Interviewer: The target is a YfcL family protein from Gammaproteobacteria.

Its sequence: MSGKTITDMSVELDAVFDDIIAQGNDDELFASGYLRGHFDLVVARLTMSGVEDQSQFWPALHESVAASAHELNEADLALVNGMLARLQSHT

The starting minibinder, 88 residues long: SNFPPSPDLKEALLIIDIYSRGFLSVIDIPKEGLIKLVKLFYNRAMKLLEEEYKKLSPEEKKVLEEEIKKFTELFKEVVKIMEEKAAQ

Co-folded model of the target and the binder:
């Protein structure tokens, strides 16, 4: 049924973010850091609400990024969207 | 206040906590991309905090004002440190 919790996903994605911070260029650092900020807030909000099912995570993250997309110029948004796709392919 | 904070104040304090930890997590990596990120995150956090602020009682507004002051001081310190290190 539910195989992976939000906590399990958080641990997996933290390792991905740590790798990017250690080895990434400026664009990768920006995009992954941007997504990490959204990710941390989404995880905290879901956890506070008592939600543990990972099925809510990706929709919530996409919604969080979309609601803030106006703060990014076109090039930065493209970087963020590319990194978002990369992160989803790992999980 | 001596009572548990309202849901809106809890949300505001969560925002401050998450972004403050984010600033500190990158303070020793003075790359331009991360400096740009810290500045972007401060602006985003302040917009989110403004929305929560509007919902608060007068007492809780004063609490959040003091926390925002501390948050802003942290942001300025982190950017200063990162920019100084980047110039080395």

Designer: Every structure and binding effect we discuss is predicted by computation, and none is measured in a laboratory.

Interviewer: The first candidate is K36L. Binder Lys36, in helix 2, rests against target Phe30 and forms a salt bridge with target Asp76. True or false: the variant is predicted to bind less tightly than the start.

Designer: True. The model cannot place it on the target with confidence. Leucine offers a nonpolar surface but no charge to pair with the aspartate, which probably accounts for the loss. The start remains the working design.

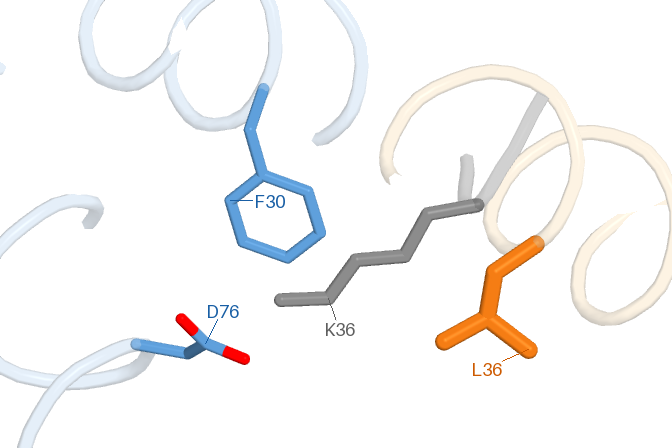
K36L is shown with target Phe30 and Asp76, with the old side chain gray, the new one orange and target residues blue. Only one of the repeated predictions is pictured each time, with dashes for its possible hydrogen bonds; the text follows the consensus of the predictions, so the two can differ.

Interviewer: Binder Glu32, in helix 2, only grazes target Asp26. Would E32N be expected to raise or lower binding?

Designer: Neither, most likely. Asparagine stays just as marginal to the interface. A salt bridge appears between binder Arg44 and target Glu71, without evident benefit. Glu32 stays.

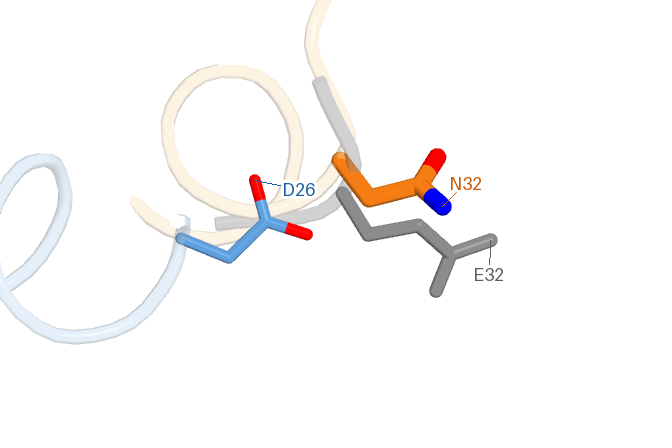
E32N is shown beside target Asp26.

Interviewer: Binder Arg44, in helix 2, contacts target His38, Ser68 and Glu71, with a hydrogen bond to the serine. Assume R44P is introduced. Is binding predicted to drop?

Designer: Yes, and no reliable bound arrangement emerges. Proline lacks the backbone hydrogen a helix needs, so the cause may be a disturbed helix more than the missing arginine. The mutation is set aside.

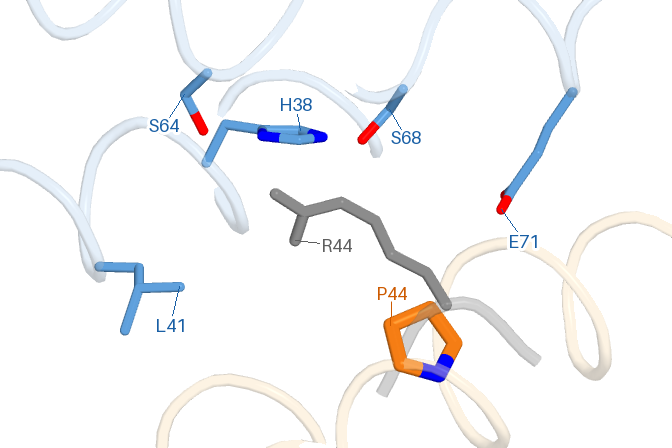
R44P is shown with target His38, Ser68 and Glu71.

Interviewer: Binder Glu11, in helix 1, makes a salt bridge with target Arg45. How do you rate E11K?

Designer: Very harmful, by the prediction. The complex has no dependable geometry. Reversing the charge presumably turns attraction to that arginine into repulsion, so Glu11 is kept.

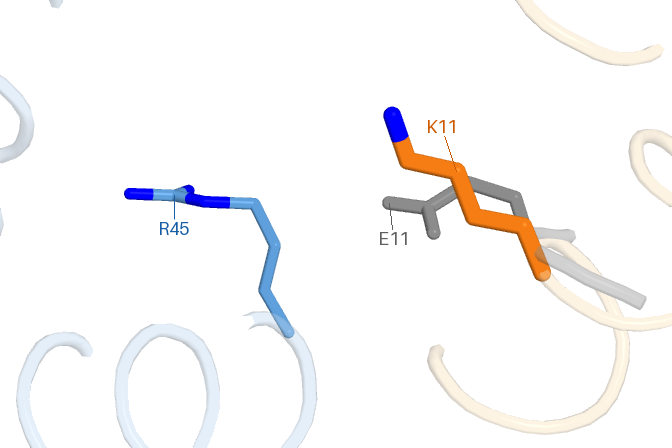
E11K is shown beside target Arg45.

Interviewer: Binder Phe41, in helix 2, lies against target Tyr34 and Gly37. True or false: F41N weakens predicted binding.

Designer: False, it is predicted to bind more tightly. Asparagine only brushes target Gly33 and Tyr34, but binder Tyr19 now reaches target Gly37, and binder Arg44 meets target Tyr34. Meanwhile binder Leu14 leaves target Met48, and binder Leu40 leaves target Glu71. Glycines let another helix approach closely, so removing a bulky ring may help the binder settle. F41N enters the working design.

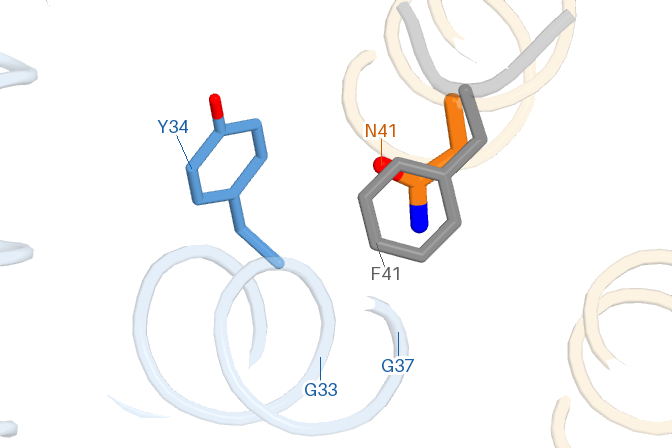
F41N is shown with target Gly33, Tyr34 and Gly37.

Interviewer: Binder Leu34, in helix 2, touches target Leu29. Relative to the new working design, should L34F raise or lower binding?

Designer: Lower it, according to the model. Phenylalanine still touches that leucine, but binder Leu37 loses contact with target Phe30. The larger ring may disrupt the packing a helical turn away. Leu34 stays.

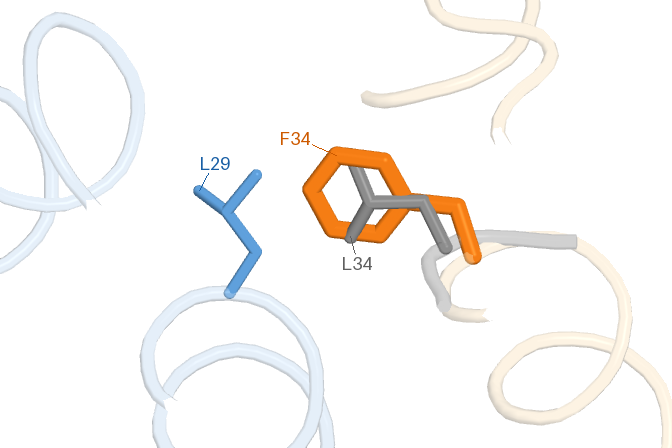
L34F is shown beside target Leu29.

Interviewer: Binder Arg44 now lies against target Tyr34, His38 and Glu71, and hydrogen-bonds to target His38 and Ser68. Suppose R44V is introduced. Is binding predicted to drop?

Designer: No, it's predicted to rise. Valine makes only glancing contact with target Tyr34, His38 and Ser68, while binder Asn41 gains a hydrogen bond to the backbone of target Gly33. A compact side chain may permit that fit, and arginine's hydrogen bonds may not repay the cost of immobilizing it and stripping away its water. R44V is carried forward alongside F41N.

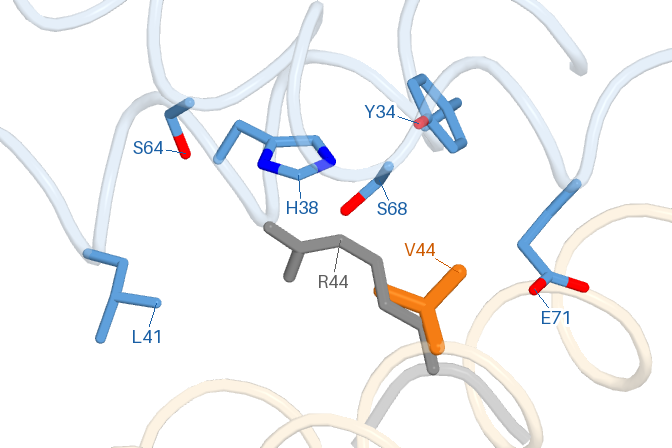
R44V is shown with target Tyr34, His38, Ser68 and Glu71.

Interviewer: Binder Ile18, in helix 1, sits against target Asp40 and Leu41. Rate I18D.

Designer: Strongly harmful to predicted binding. Aspartate keeps the leucine contact but brings a negative charge close to target Asp40, and repulsion is the likely problem. Binder Tyr19 loses target Gly37, and binder Asn41 loses its hydrogen bond. The backbone of binder Gly33 bonds to target Asp26, and binder Val44 meets target Glu71, but these evidently don't compensate. Ile18 stays.

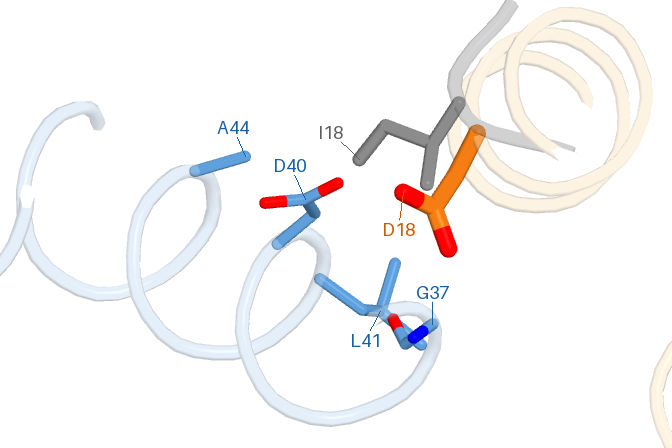
I18D is shown with target Gly37, Asp40, Leu41 and Ala44.

Interviewer: Back to binder Glu32, which skims target Asp26. True or false: the E32D variant is expected to bind less tightly.

Designer: False, predicted binding is roughly equal. The new aspartate sits near the like charge of target Asp26, yet seems to pay little for it, perhaps because water screens this peripheral spot. The working design is unchanged.

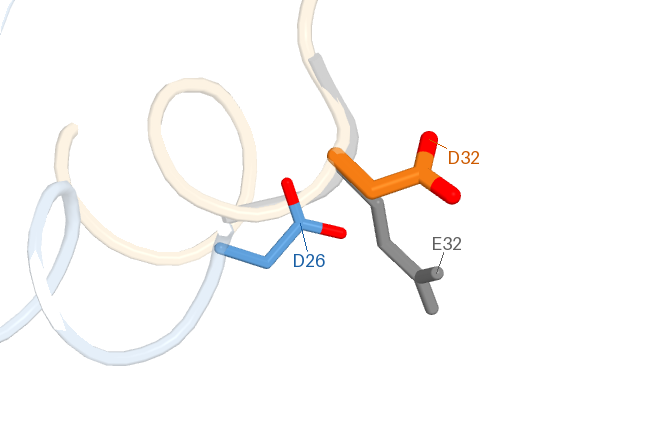
E32D is shown beside target Asp26.

Interviewer: Binder Leu48, in helix 2, hardly reaches target Leu41. Would you expect L48I to raise or lower binding?

Designer: Neither, it is computed to stay about level. Isoleucine is similarly remote, which may explain the indifference. Binder Leu40 regains target Glu71 while binder Asn41 loses its hydrogen bond. The mutation isn't kept.

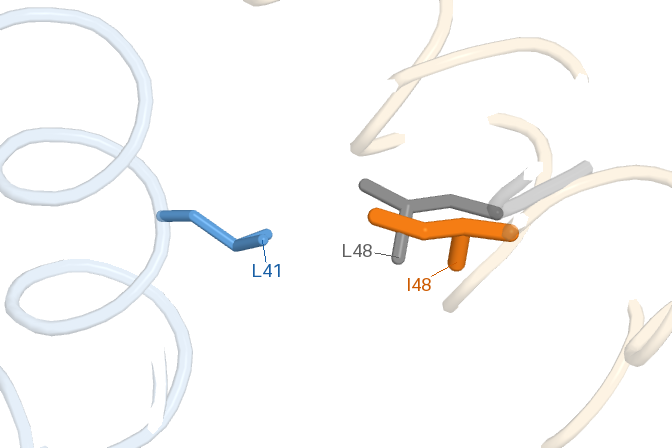
L48I is shown beside target Leu41.

Interviewer: Binder Leu37, in helix 2, nestles among target Phe30, Gly33 and Tyr34. With L37R, is binding predicted to drop?

Designer: Yes. Arginine retains the glycine contact but loses the aromatic rings, and a new hydrogen bond from binder Lys31 to the backbone of target Ile21 doesn't make up the difference. A long, charged side chain probably suits this nonpolar patch poorly. Leu37 stays.

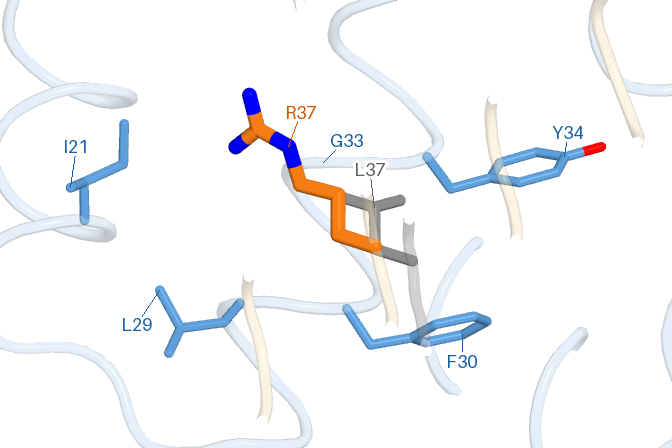
L37R is shown with target Ile21, Phe30, Gly33 and Tyr34.

Interviewer: Binder Lys36 still touches target Phe30 and pairs with target Asp76. How does K36A rate?

Designer: Harmful, the prediction says. Alanine makes no lasting contact with the target. Taken with K36L, this suggests that lysine's reach and positive charge matter here, and it remains in place.

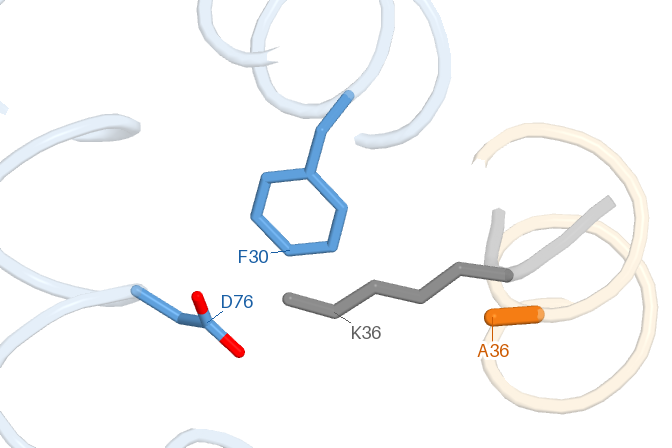
K36A is shown with target Phe30 and Asp76.

Interviewer: Binder Lys31, in the loop before helix 2, leans on target Leu29. True or false: K31Y loosens predicted binding.

Designer: False, it is predicted to bind far more tightly. Tyrosine lies against target Asp26 instead. Binder Ile18 gains target Gly37 and binder Lys47 hydrogen-bonds to target His70, while binder Leu40 loses target Tyr34. Such scattered changes suggest a shift in how the binder sits, though they don't clearly explain so large a gain. K31Y joins F41N and R44V in the working design.

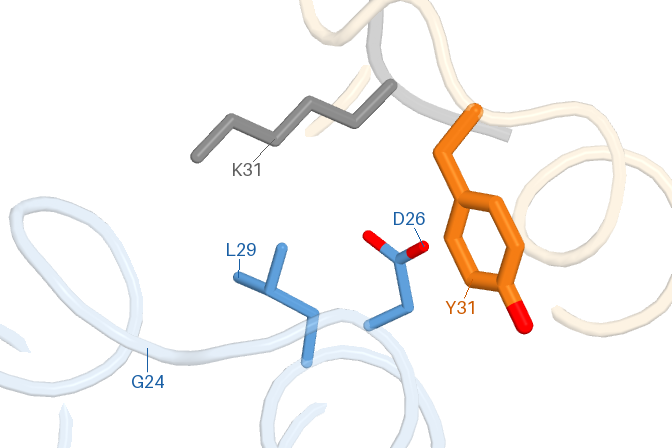
K31Y is shown with target Gly24, Asp26 and Leu29.

Interviewer: Binder Asn41 hydrogen-bonds to the backbone of target Gly33. Would N41M be expected to raise or lower binding?

Designer: Lower it, most likely. Methionine merely grazes that glycine, although binder Leu40 and Lys47 pick up contacts with target Glu71. Its side chain cannot donate the hydrogen bond and may be too long for the space. Asn41 stays.

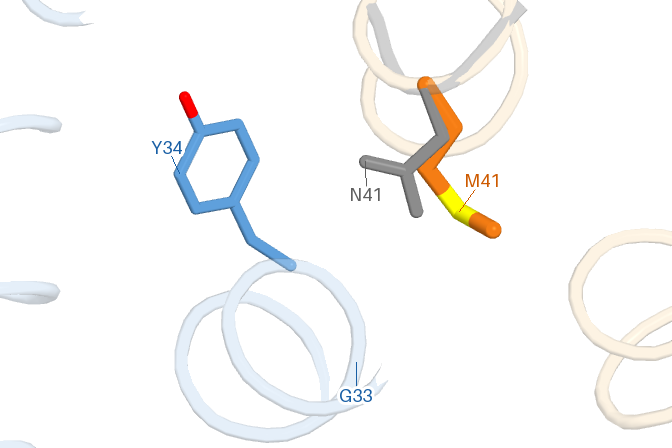
N41M is shown with target Gly33 and Tyr34.

Interviewer: Assume N41H instead replaces that asparagine and its link to target Gly33. Is binding predicted to drop?

Designer: Yes, sharply. Histidine lies against target Tyr34 and hydrogen-bonds to its backbone, but binder Ile18 and Tyr19 both lose target Gly37. As with phenylalanine, a ring here seems to hold helix 1 away from that glycine, so a hydrogen bond alone appears insufficient. Asn41 is retained.

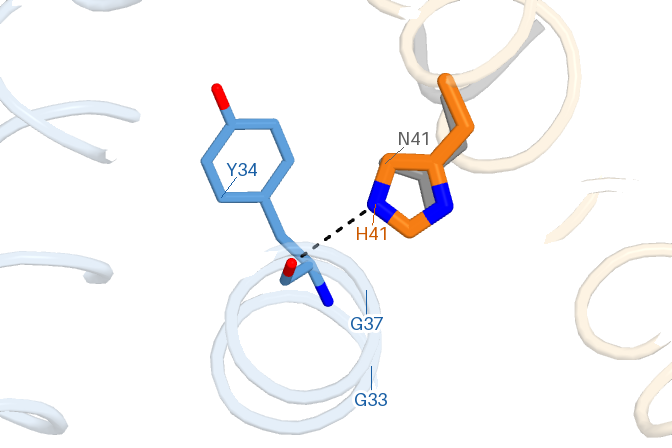
N41H is shown with target Gly33, Tyr34 and Gly37.

Interviewer: In helix 2, binder Leu40 contacts target Phe30 and Leu72, binder Asn41 bonds to target Gly33, and binder Asn43 just reaches target Glu71. Rate L40R+N41I+N43K.

Designer: Very harmful to modelled binding, with no trustworthy placement on the target. Putting a charge against nonpolar residues and removing asparagine's hydrogen bond are both plausible causes, but the blame can't be assigned to any single mutation. None is kept.

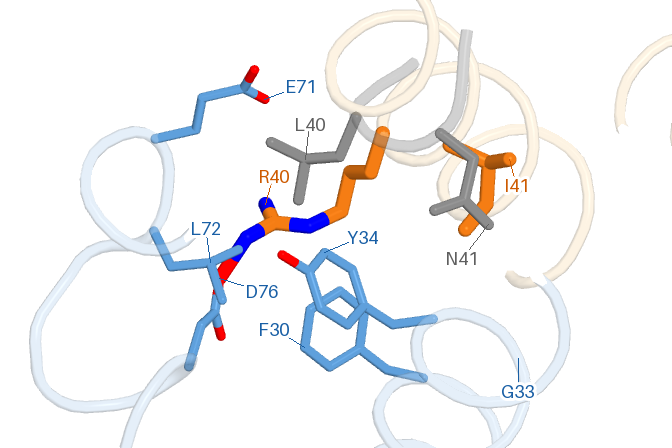
L40R and N41I are shown with target Phe30, Gly33, Tyr34 and Leu72.

Interviewer: Consider I18V+Y31K+L37A. Binder Ile18 touches target Gly37, Asp40 and Leu41, binder Tyr31 touches target Asp26, and binder Leu37 touches target Phe30, Gly33 and Tyr34. True or false: this candidate is predicted to bind less tightly than the working design.

Designer: False, the prediction is tighter binding. Valine keeps target Asp40 and Leu41, lysine returns to target Leu29, and alanine keeps the partners leucine had. Binder Leu14 gains target Arg45 and Met48, and binder Tyr19 gains target Leu41. Smaller side chains may let the helices sit closer, but no mutation can be credited alone, and this doesn't show that lysine beats tyrosine at binder position 31. All three are carried forward.

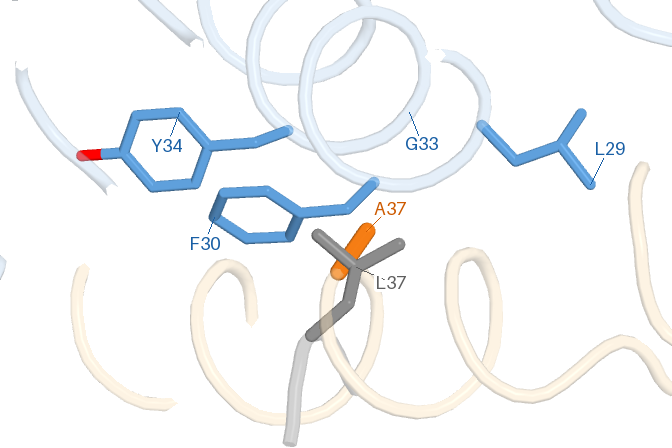
L37A is shown with target Leu29, Phe30, Gly33 and Tyr34.

Interviewer: Which design comes out best overall?

Designer: That last candidate, which is predicted to bind far better than the start and has a confidently modelled interface. With binder position 31 back to lysine, it differs from the start by I18V+L37A+F41N+R44V.

Its sequence: SNFPPSPDLKEALLIIDVYSRGFLSVIDIPKEGLIKAVKLNYNVAMKLLEEEYKKLSPEEKKVLEEEIKKFTELFKEVVKIMEEKAAQ

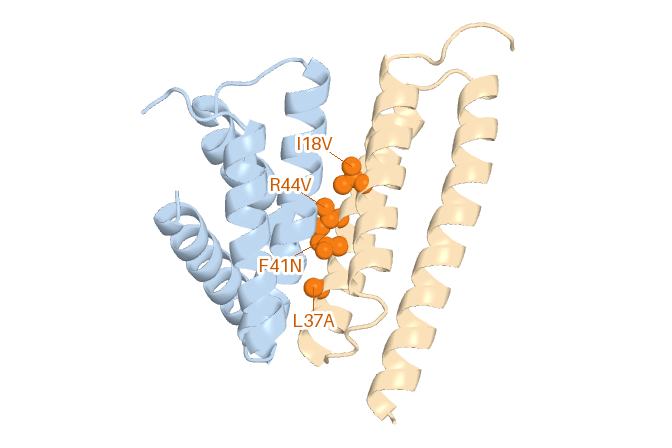
The final complex is shown with the target pale blue, the binder pale orange and the side chains of I18V+L37A+F41N+R44V as orange spheres.

Interviewer: So what does this target want from a binder?

Designer: The predictions favor a close, largely nonpolar interface held by complementary charges. They favor glutamate at binder position 11, facing target Arg45, and lysine at binder position 36, reaching across target Phe30 to Asp76. In the best design, binder Lys47 also pairs with target Glu71.

On helix 1, binder Leu14, Val18 and Tyr19 cover the area around target Leu41. On helix 2, binder Leu34 meets target Ile21 and Leu29, while binder Ala37 and Leu40 meet target Phe30 and Tyr34. Compact side chains are favored nearby: asparagine at binder position 41, where it can bond to the backbone of target Gly33, and valine at 44. Binder Val18 and Ala37 have support only as part of a combination. Tyrosine at binder position 31 is strongly favored as a single mutation, although the best design does without it, and binder positions 32 and 48 tolerate the modest changes tried.

On the binder, the predictions argue against reversing the charge at 11, removing it at 36, placing an acid at 18 or arginine at 37, adding bulk at 34 or 41, and putting proline into the helix at 44.